# Tuning a minibinder against an HxlR family regulator

The target is an HxlR family transcriptional regulator from Alphaproteobacteria.

Target sequence: MVLDRIGDKWAVLILILLQTEPRRFNQLRRGIEGISQKMLAQTLRSLERDGLVSRRAFATVPVTVEYAITPLGRTLAETVDALRIWAETHISAVVEAQRDYDRRQEGEAAQAA

Starting binder: SKEAKKELEEFLRKFKKSFKKLKKIIKRLKKFSKNKGSAKELRKEARKASKILRELAREAFRFGRKAARENPELAEFFLRKLRKILSS

Here is the predicted structure of the unmutated complex.
């Protein structure tokens, strides 16, 4: 039941990049620090098999290949992002209070010195 | 398949429970912030909430991919149910 954390990591980053525009293989590779060419190719094939990414070849010289997020891929990415947005909306006040507390403690320590 | 749908429905039940737990933790965090509770306790609860959030996001993505691999209609069903839980 343990997730394939490596595969999920790269897949999430690829979908994030493709949410804005279609991209070529090397654009994706350069946009994801630390991904190997082998891992990018494997992850793209898996996402294509899942129906989350599409691959399109253009009749240019040489042939241009672009990857694009599919409607289903966009829905998945947006749904997971809704969880992030919900959390940021509700946790931000706590994070700010924690920072304000820490600043007050630093100020009190400086005054006491 | 029927087995994939059952697995997704079981996950959705577990997801709903974990999301409710996350909501309770956040409610406590907001209360602690207002009452100026211990910084140590506040940080501990914030870390717990962050851990649950990360796991929920990771699992939702994994099961969304699993559903998509089976067929797009199953994935749309799953994602619709997830969105309903998030809006509750």
């Amino acid at each position: 039941m343990v997730l394939d954390r490596i595969g999920d990591k790269w897949a999430v980053l690829i979908l994030i990049l493709l949410q804005t525009e279609p991209r070529r293989f090397n654009q994706l590779r350069r946009g994801i620090e630390g991904i190997s060419q082998k891992m990018l190719a494997q992850t793209l094939r898996s996402l294509e098999r899942d129906g989350l990414v599409s691959r399109r070849a253009f009749a240019t010289v040489p042939v241009t290949v672009e990857y694009a997020i599919t409607p289903l891929g966009r829905t998945l990415a947006e749904t997971v992002d809704a969880l992030r947005i919900w959390a940021e909306t509700h946790i931000s006040a706590v994070v700010e209070a924690q920072r304000d507390y820490d600043r007050r403690q630093e100020g009190e320590a400086a005054q006491a010195a | 398949s029927k087995e994939a749908k059952k697995e997704l429905e079981e996950f959705l039940r577990k997801f709903k429970k974990s999301f409710k737990k996350l909501k309770k933790i956040i409610k406590r965090l907001k209360k602690f912030s207002k009452n100026k509770g211990s910084a140590k306790e506040l940080r501990k609860e914030a870390r717990k909430a962050s851990k649950i959030l990360r796991e929920l996001a990771r699992e939702a993505f994994r099961f969304g991919r699993k559903a998509a691999r089976e067929n797009p209609e199953l994935a749309e069903f799953f994602l619709r149910k997830l969105r309903k839980i998030l809006s509750s």

Every statement about binding here rests on assessing modelled interfaces, so structures and outcomes alike are computed, not measured.

## Trial 1: L42S

What happens when L42, in the binder's second helix, becomes a small, polar serine?

Result: L42S leaves predicted binding about the same. Leucine touches target V94 and Q98, whereas serine reaches only Q98, and binder K36 gains a contact with target Y101. The lost contact appears dispensable. The starting binder remains the working design.

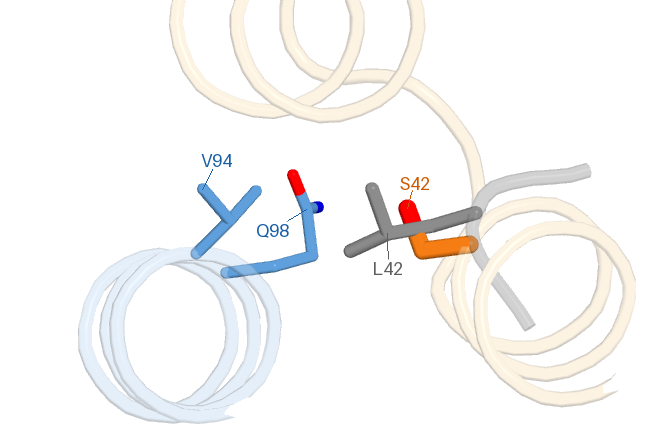
L42S beside target V94 and Q98, with the old side chain in gray, the new one in orange and target residues in blue. In every panel, a dashed line is a polar contact in that particular model; the description keeps to bonds found in a majority of the models.

## Trial 2: L42 retained, F19K

How does lysine compare with F19 in the binder's first helix?

Result: F19K is disfavored by the calculation and is dropped. Phenylalanine lies against target L83 and W86, but lysine keeps only W86. A charged side chain probably suits this nonpolar patch less well, even though binder L53 now also reaches target W86.

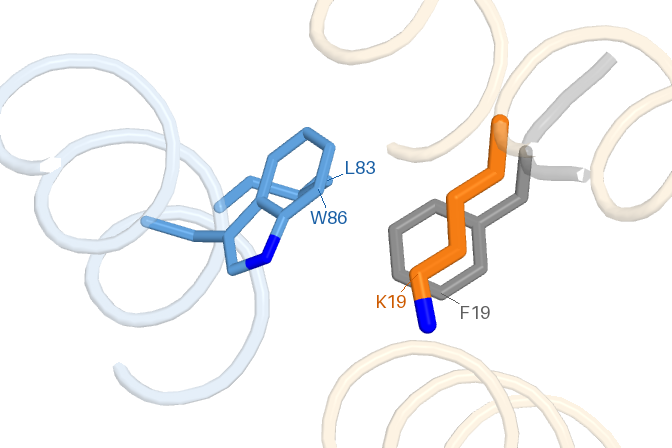
F19K with target L83 and W86.

## Trial 3: S50R

Binder S50, in the second helix, makes no consistent target contact. What does arginine do here?

Result: S50R is predicted to boost binding and enters the working design. Arginine forms a salt bridge with target E88 and rests against I91, plausibly using both its charged tip and its long hydrocarbon stem. Additional contacts include a hydrogen bond from the binder's G37 backbone to target Q98.

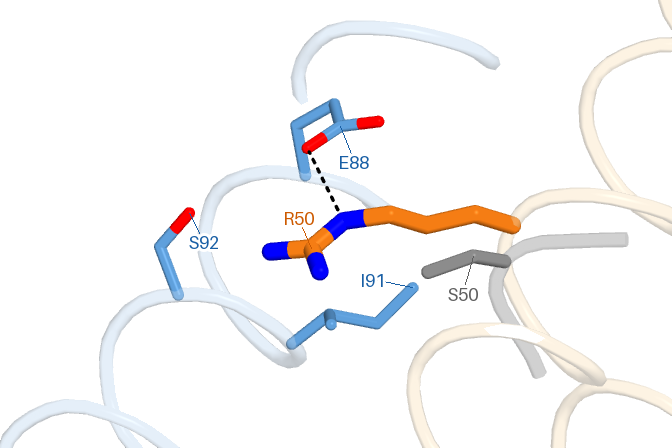
S50R with target E88, I91 and S92.

## Trial 4: R62H

What if R62, farther along the same binder helix, becomes histidine?

Result: The calculation favors R62H, which is carried forward. Arginine sits near the similarly charged target R5, while histidine hydrogen-bonds to target D8. Binder R58 also loses its like-charge pairing with R5, although the binder's G37 hydrogen bond disappears. Less crowding of positive charge may explain the gain.

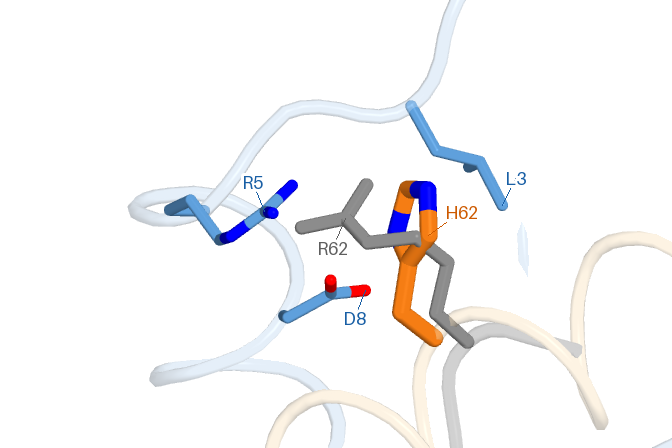
R62H with target L3, R5 and D8.

## Trial 5: F61V

How does valine fare in place of F61 in the binder's second helix?

Result: F61V is predicted to diminish binding sharply and is discarded. The ring touches target D8, A11, V12, L15, L76 and V80, of which valine reaches only V12 and V80. Valine is hydrophobic too, but seems too small to fill this pocket.

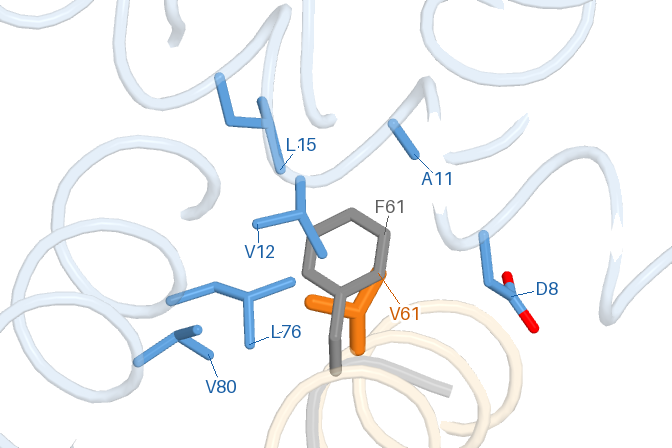
F61V with target D8, A11, V12, L15, L76 and V80.

## Trial 6: L56F/F61Y/R69Y/L79I

What follows from three mutations in the binder's second helix and one in its third?

Result: L56F/F61Y/R69Y/L79I is strongly disfavored by the calculation, so the working design stands. Binder Y69 touches target R49 but lacks arginine's salt bridge to D50, and binder Y61 brings a hydroxyl into a largely nonpolar pocket. Either could be costly, though neither is tested alone. Binder F56 makes fuller contact with target L83, and I79 keeps leucine's partners.

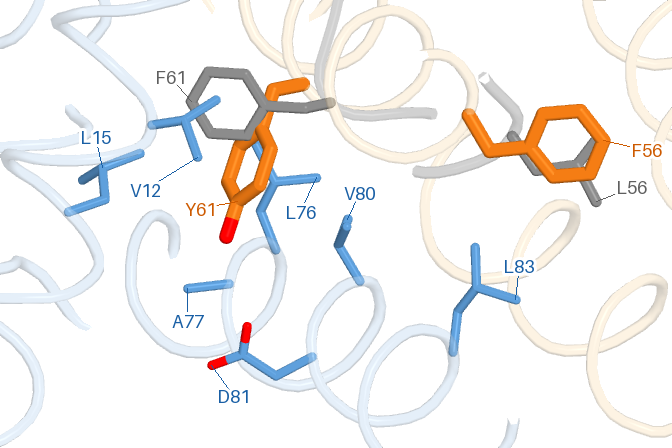
F61Y and L56F with target V12, L15, L76, V80 and L83.

## Trial 7: R58K/R65K/L79F/R83H

Suppose the binder's second helix trades two arginines for lysines, while its third takes phenylalanine and histidine. What then?

Result: R58K/R65K/L79F/R83H greatly diminishes predicted binding and is set aside. The mutant cannot be placed reliably on the target, so its contacts are unknown. In the working design, R65 forms salt bridges with target D8 and D50 and hydrogen-bonds to S46, while binder L79 and R83 both meet target T79. Lysine may be unable to reproduce arginine's network, but no single mutation can be blamed.

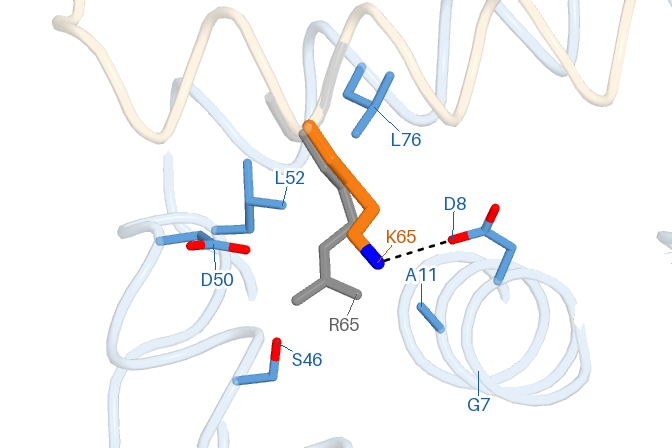
R65K with target residues including D8, S46 and D50.

## Trial 8: I26A/K30A/A39E/F61Y

How do two alanines in the binder's first helix combine with glutamate and tyrosine in its second?

Result: The calculation heavily disfavors I26A/K30A/A39E/F61Y, and it is not kept. Binder position 26 loses target W86 and H90, and position 30 loses V94. Binder E39 sits near the similarly charged target D102, tyrosine at 61 misses target L15 and V80, and binder R50 loses its salt bridge. Any of these could contribute.

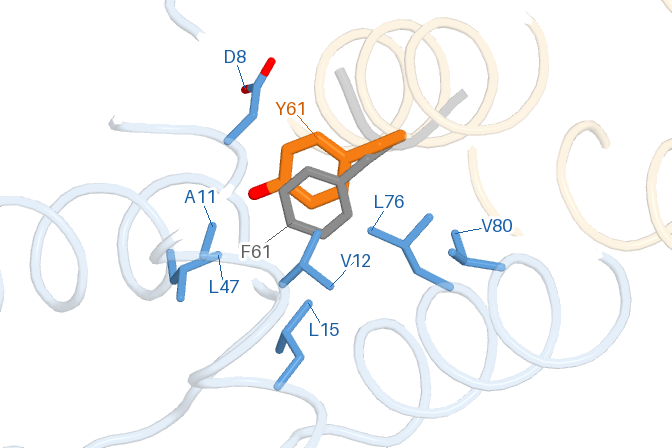
F61Y with target residues including A11, V12, L15 and V80.

## Trial 9: L86I

Does the branching of L86, in the binder's third helix, matter?

Result: L86I is essentially neutral in the calculation. Both isomers touch target L83, suggesting that either hydrophobic shape serves. The working design keeps leucine.

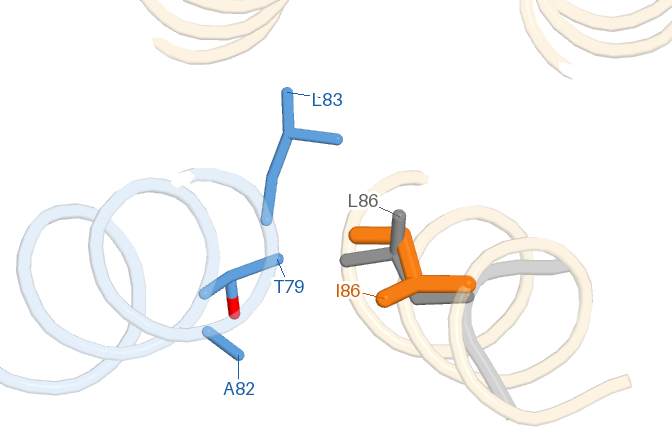
L86I with target T79, A82 and L83.

## Trial 10: K36G/A46I/L53T/E59D

What comes of a glycine in a binder loop together with three mutations in the second helix?

Result: K36G/A46I/L53T/E59D boosts predicted binding, and all four join the working design. Binder I46 settles against target I91, which alanine only grazes, while binder A49 loses that contact. Binder T53 retains target L83 and A87, and position 36 still just brushes target Y101. Binder D59 gives up glutamate's salt bridge to target R5. Better packing at 46 might outweigh the losses, but the gain belongs to the set.

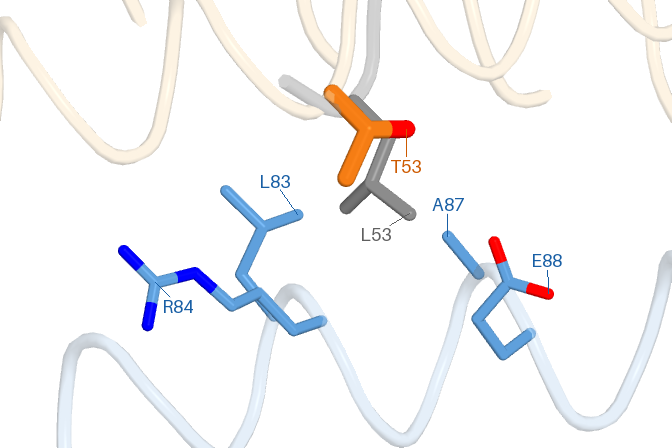
L53T with target L83, R84, A87 and E88.

## Trial 11: L22N/F32M/F61Y/K66R

How does the binder respond to two mutations in each of its first two helices?

Result: Predicted binding diminishes steeply with L22N/F32M/F61Y/K66R, which is dropped. Binder N22 hardly reaches target W86, leucine's packing partner, and positions 32 and 66 make no lasting contact before or after. Binder Y61 keeps the pocket contacts except target D8. F61Y has now appeared in three strongly disfavored sets, which casts suspicion on its hydroxyl without isolating it.

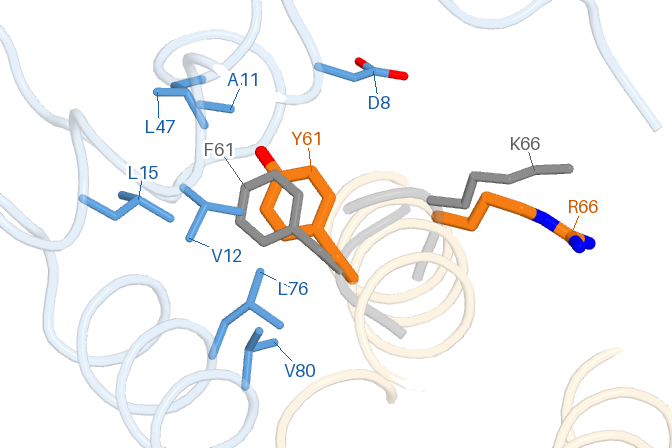
F61Y and K66R with target residues including D8, V12, L15 and L76.

## Trial 12: A68V

What does extra bulk do at A68, late in the binder's second helix?

Result: A68V is predicted to diminish binding, so alanine stays. Alanine touches target L52. Valine adds target D50 and L72, but binder A75 loses its own contact with L72. The larger side chain may disturb a close fit even as it touches more residues.

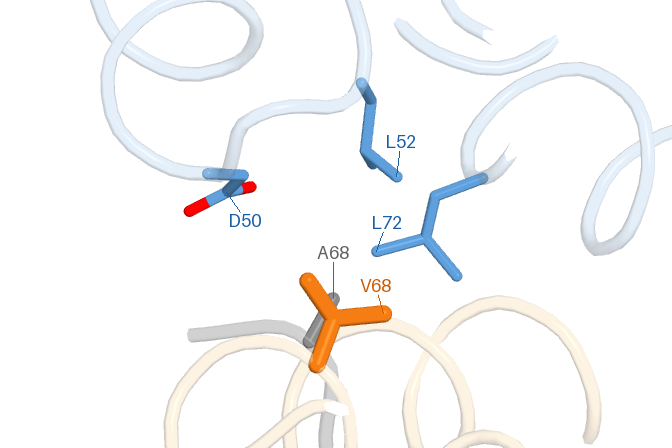
A68V with target D50, L52 and L72.

## Trial 13: S33A

What if S33, in the binder's first helix, loses its hydroxyl?

Result: The calculation is largely indifferent to S33A, and serine remains. Alanine keeps target Q98 and adds A97, while binder K30 loses a hydrogen bond to target H90. These small changes may offset each other.

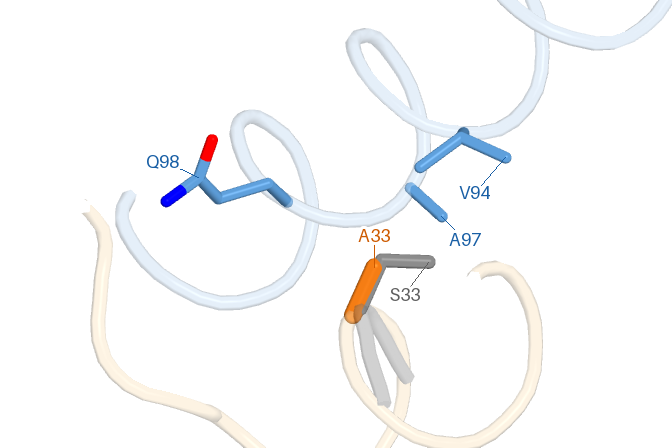
S33A with target V94, A97 and Q98.

## Trial 14: R43N

How does neutral asparagine compare with R43 in the binder's second helix?

Result: Predicted binding holds steady with R43N, which is not adopted. Neither side chain consistently meets the target, and a new contact between binder R65 and target A11 brings no evident benefit.

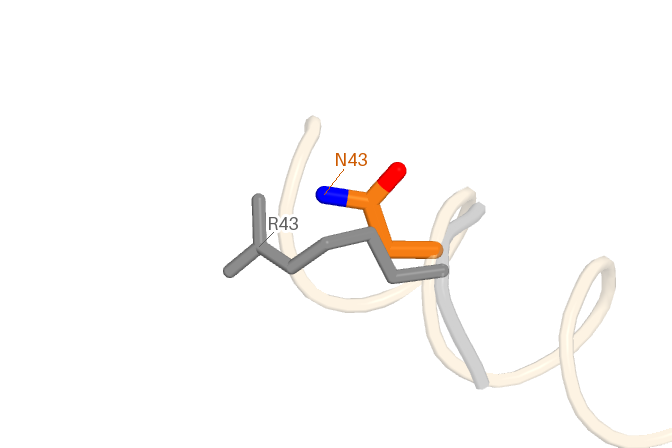
R43N, with no target residue near enough to draw.

## Trial 15: L56M/R58S/D59E/H62R

What happens when binder positions 59 and 62 revert, alongside two new mutations in the same helix?

Result: L56M/R58S/D59E/H62R makes little difference to the calculation, leaving the working design unchanged. Binder M56 engages target L83 more than leucine does, while 58 and 59 remain without steady partners. Binder R62 only skims target D8, losing histidine's hydrogen bond. Removing binder R58's charge may make R62 more tolerable here, though this is not tested separately.

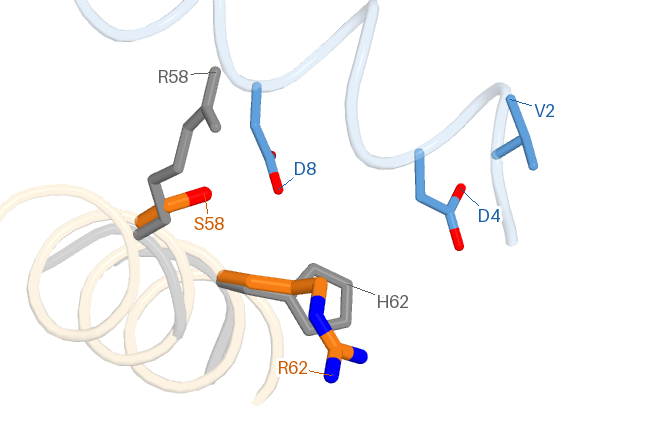
H62R and R58S with target V2, D4 and D8.

## Trial 16: L22Y/K23I/A57G/R58W

What is the effect of mutating a neighboring pair in each of the binder's first two helices?

Result: L22Y/K23I/A57G/R58W is disfavored by a wide computed margin and is discarded. Binder Y22 adds a hydrogen bond to the target's A87 backbone, I23 keeps target W86, and W58 newly reaches target R5, D8, K9 and V12. However, binder position 57 loses target R84, F19 loses target L83, and I26 loses target W86. The large rings may displace existing packing, and glycine may destabilize the helix, but their effects cannot be separated.

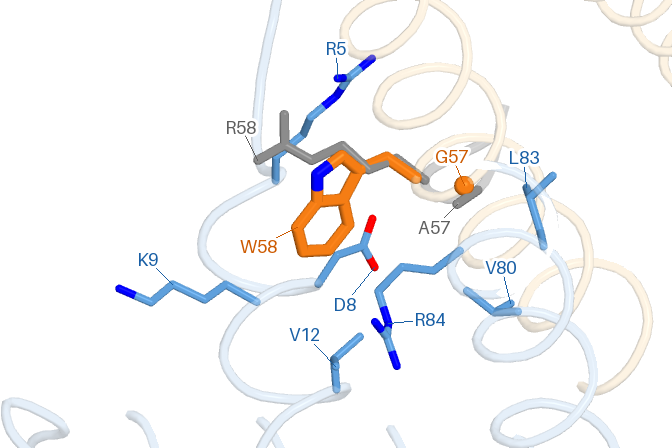
R58W and A57G with target R5, D8, K9, V12, V80, L83 and R84.

## Trial 17: F61E

How does a negative charge fare at binder position 61?

Result: F61E diminishes predicted binding, and phenylalanine is retained. Of the ring's partners, glutamate keeps only target V12, and binder H62 loses its hydrogen bond to target D8. A carboxylate is probably a poor match for a nonpolar pocket beside an aspartate.

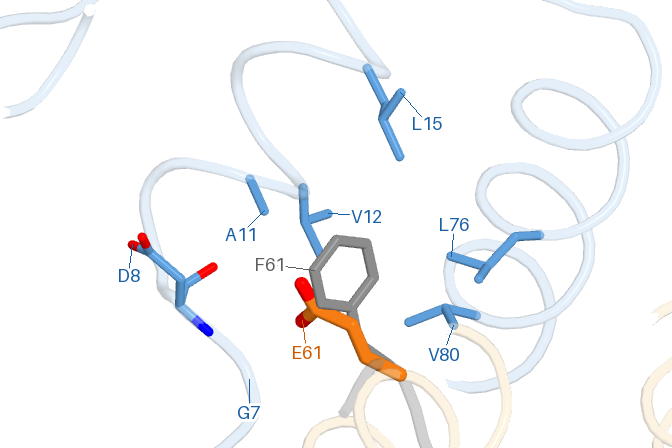
F61E with target D8, A11, V12, L15, L76 and V80.

## The final design and what the target wants

The best design overall carries K36G/A46I/S50R/L53T/E59D/R62H, from trials 3, 4 and 10. The calculation strongly favors it over the start and models its interface with confidence.

Final binder: SKEAKKELEEFLRKFKKSFKKLKKIIKRLKKFSKNGGSAKELRKEIRKARKITRELARDAFHFGRKAARENPELAEFFLRKLRKILSS

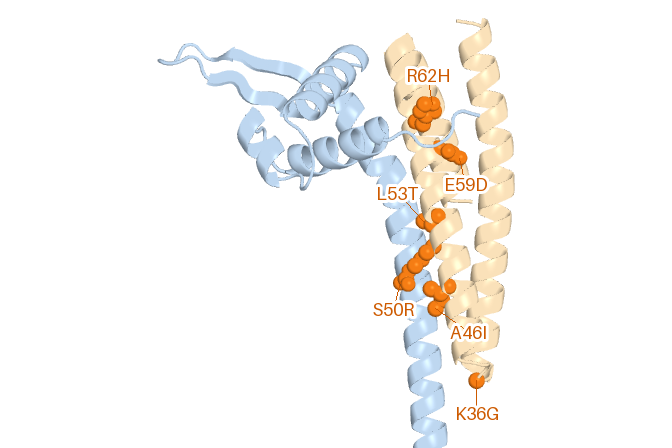
The final complex, with the target pale blue, the binder pale orange and side chains that differ from the start as orange spheres.

The predictions favor phenylalanine at binder position 61, filling the pocket lined by target A11, V12, L15, L76 and V80, and at 19, against target L83 and W86. They prefer small alanine to valine at binder 68, and accept leucine or isoleucine at 86. Hydrophobic residues at binder 22, 26 and 46 also look useful, on evidence from combined mutations only.

Around this packing, the predictions favor binder R50 opposite target E88 and binder H62 near target D8. The salt bridges from binder R65 to target D8 and D50, and from binder R69 to target D50, seem worth preserving, though neither arginine is tested alone.

On the binder, the calculations argue against shrinking or charging position 61, placing lysine at 19, or crowding positive charge near target R5. They also suggest caution with tyrosine at 61, and with added bulk that gains new contacts at the expense of established ones.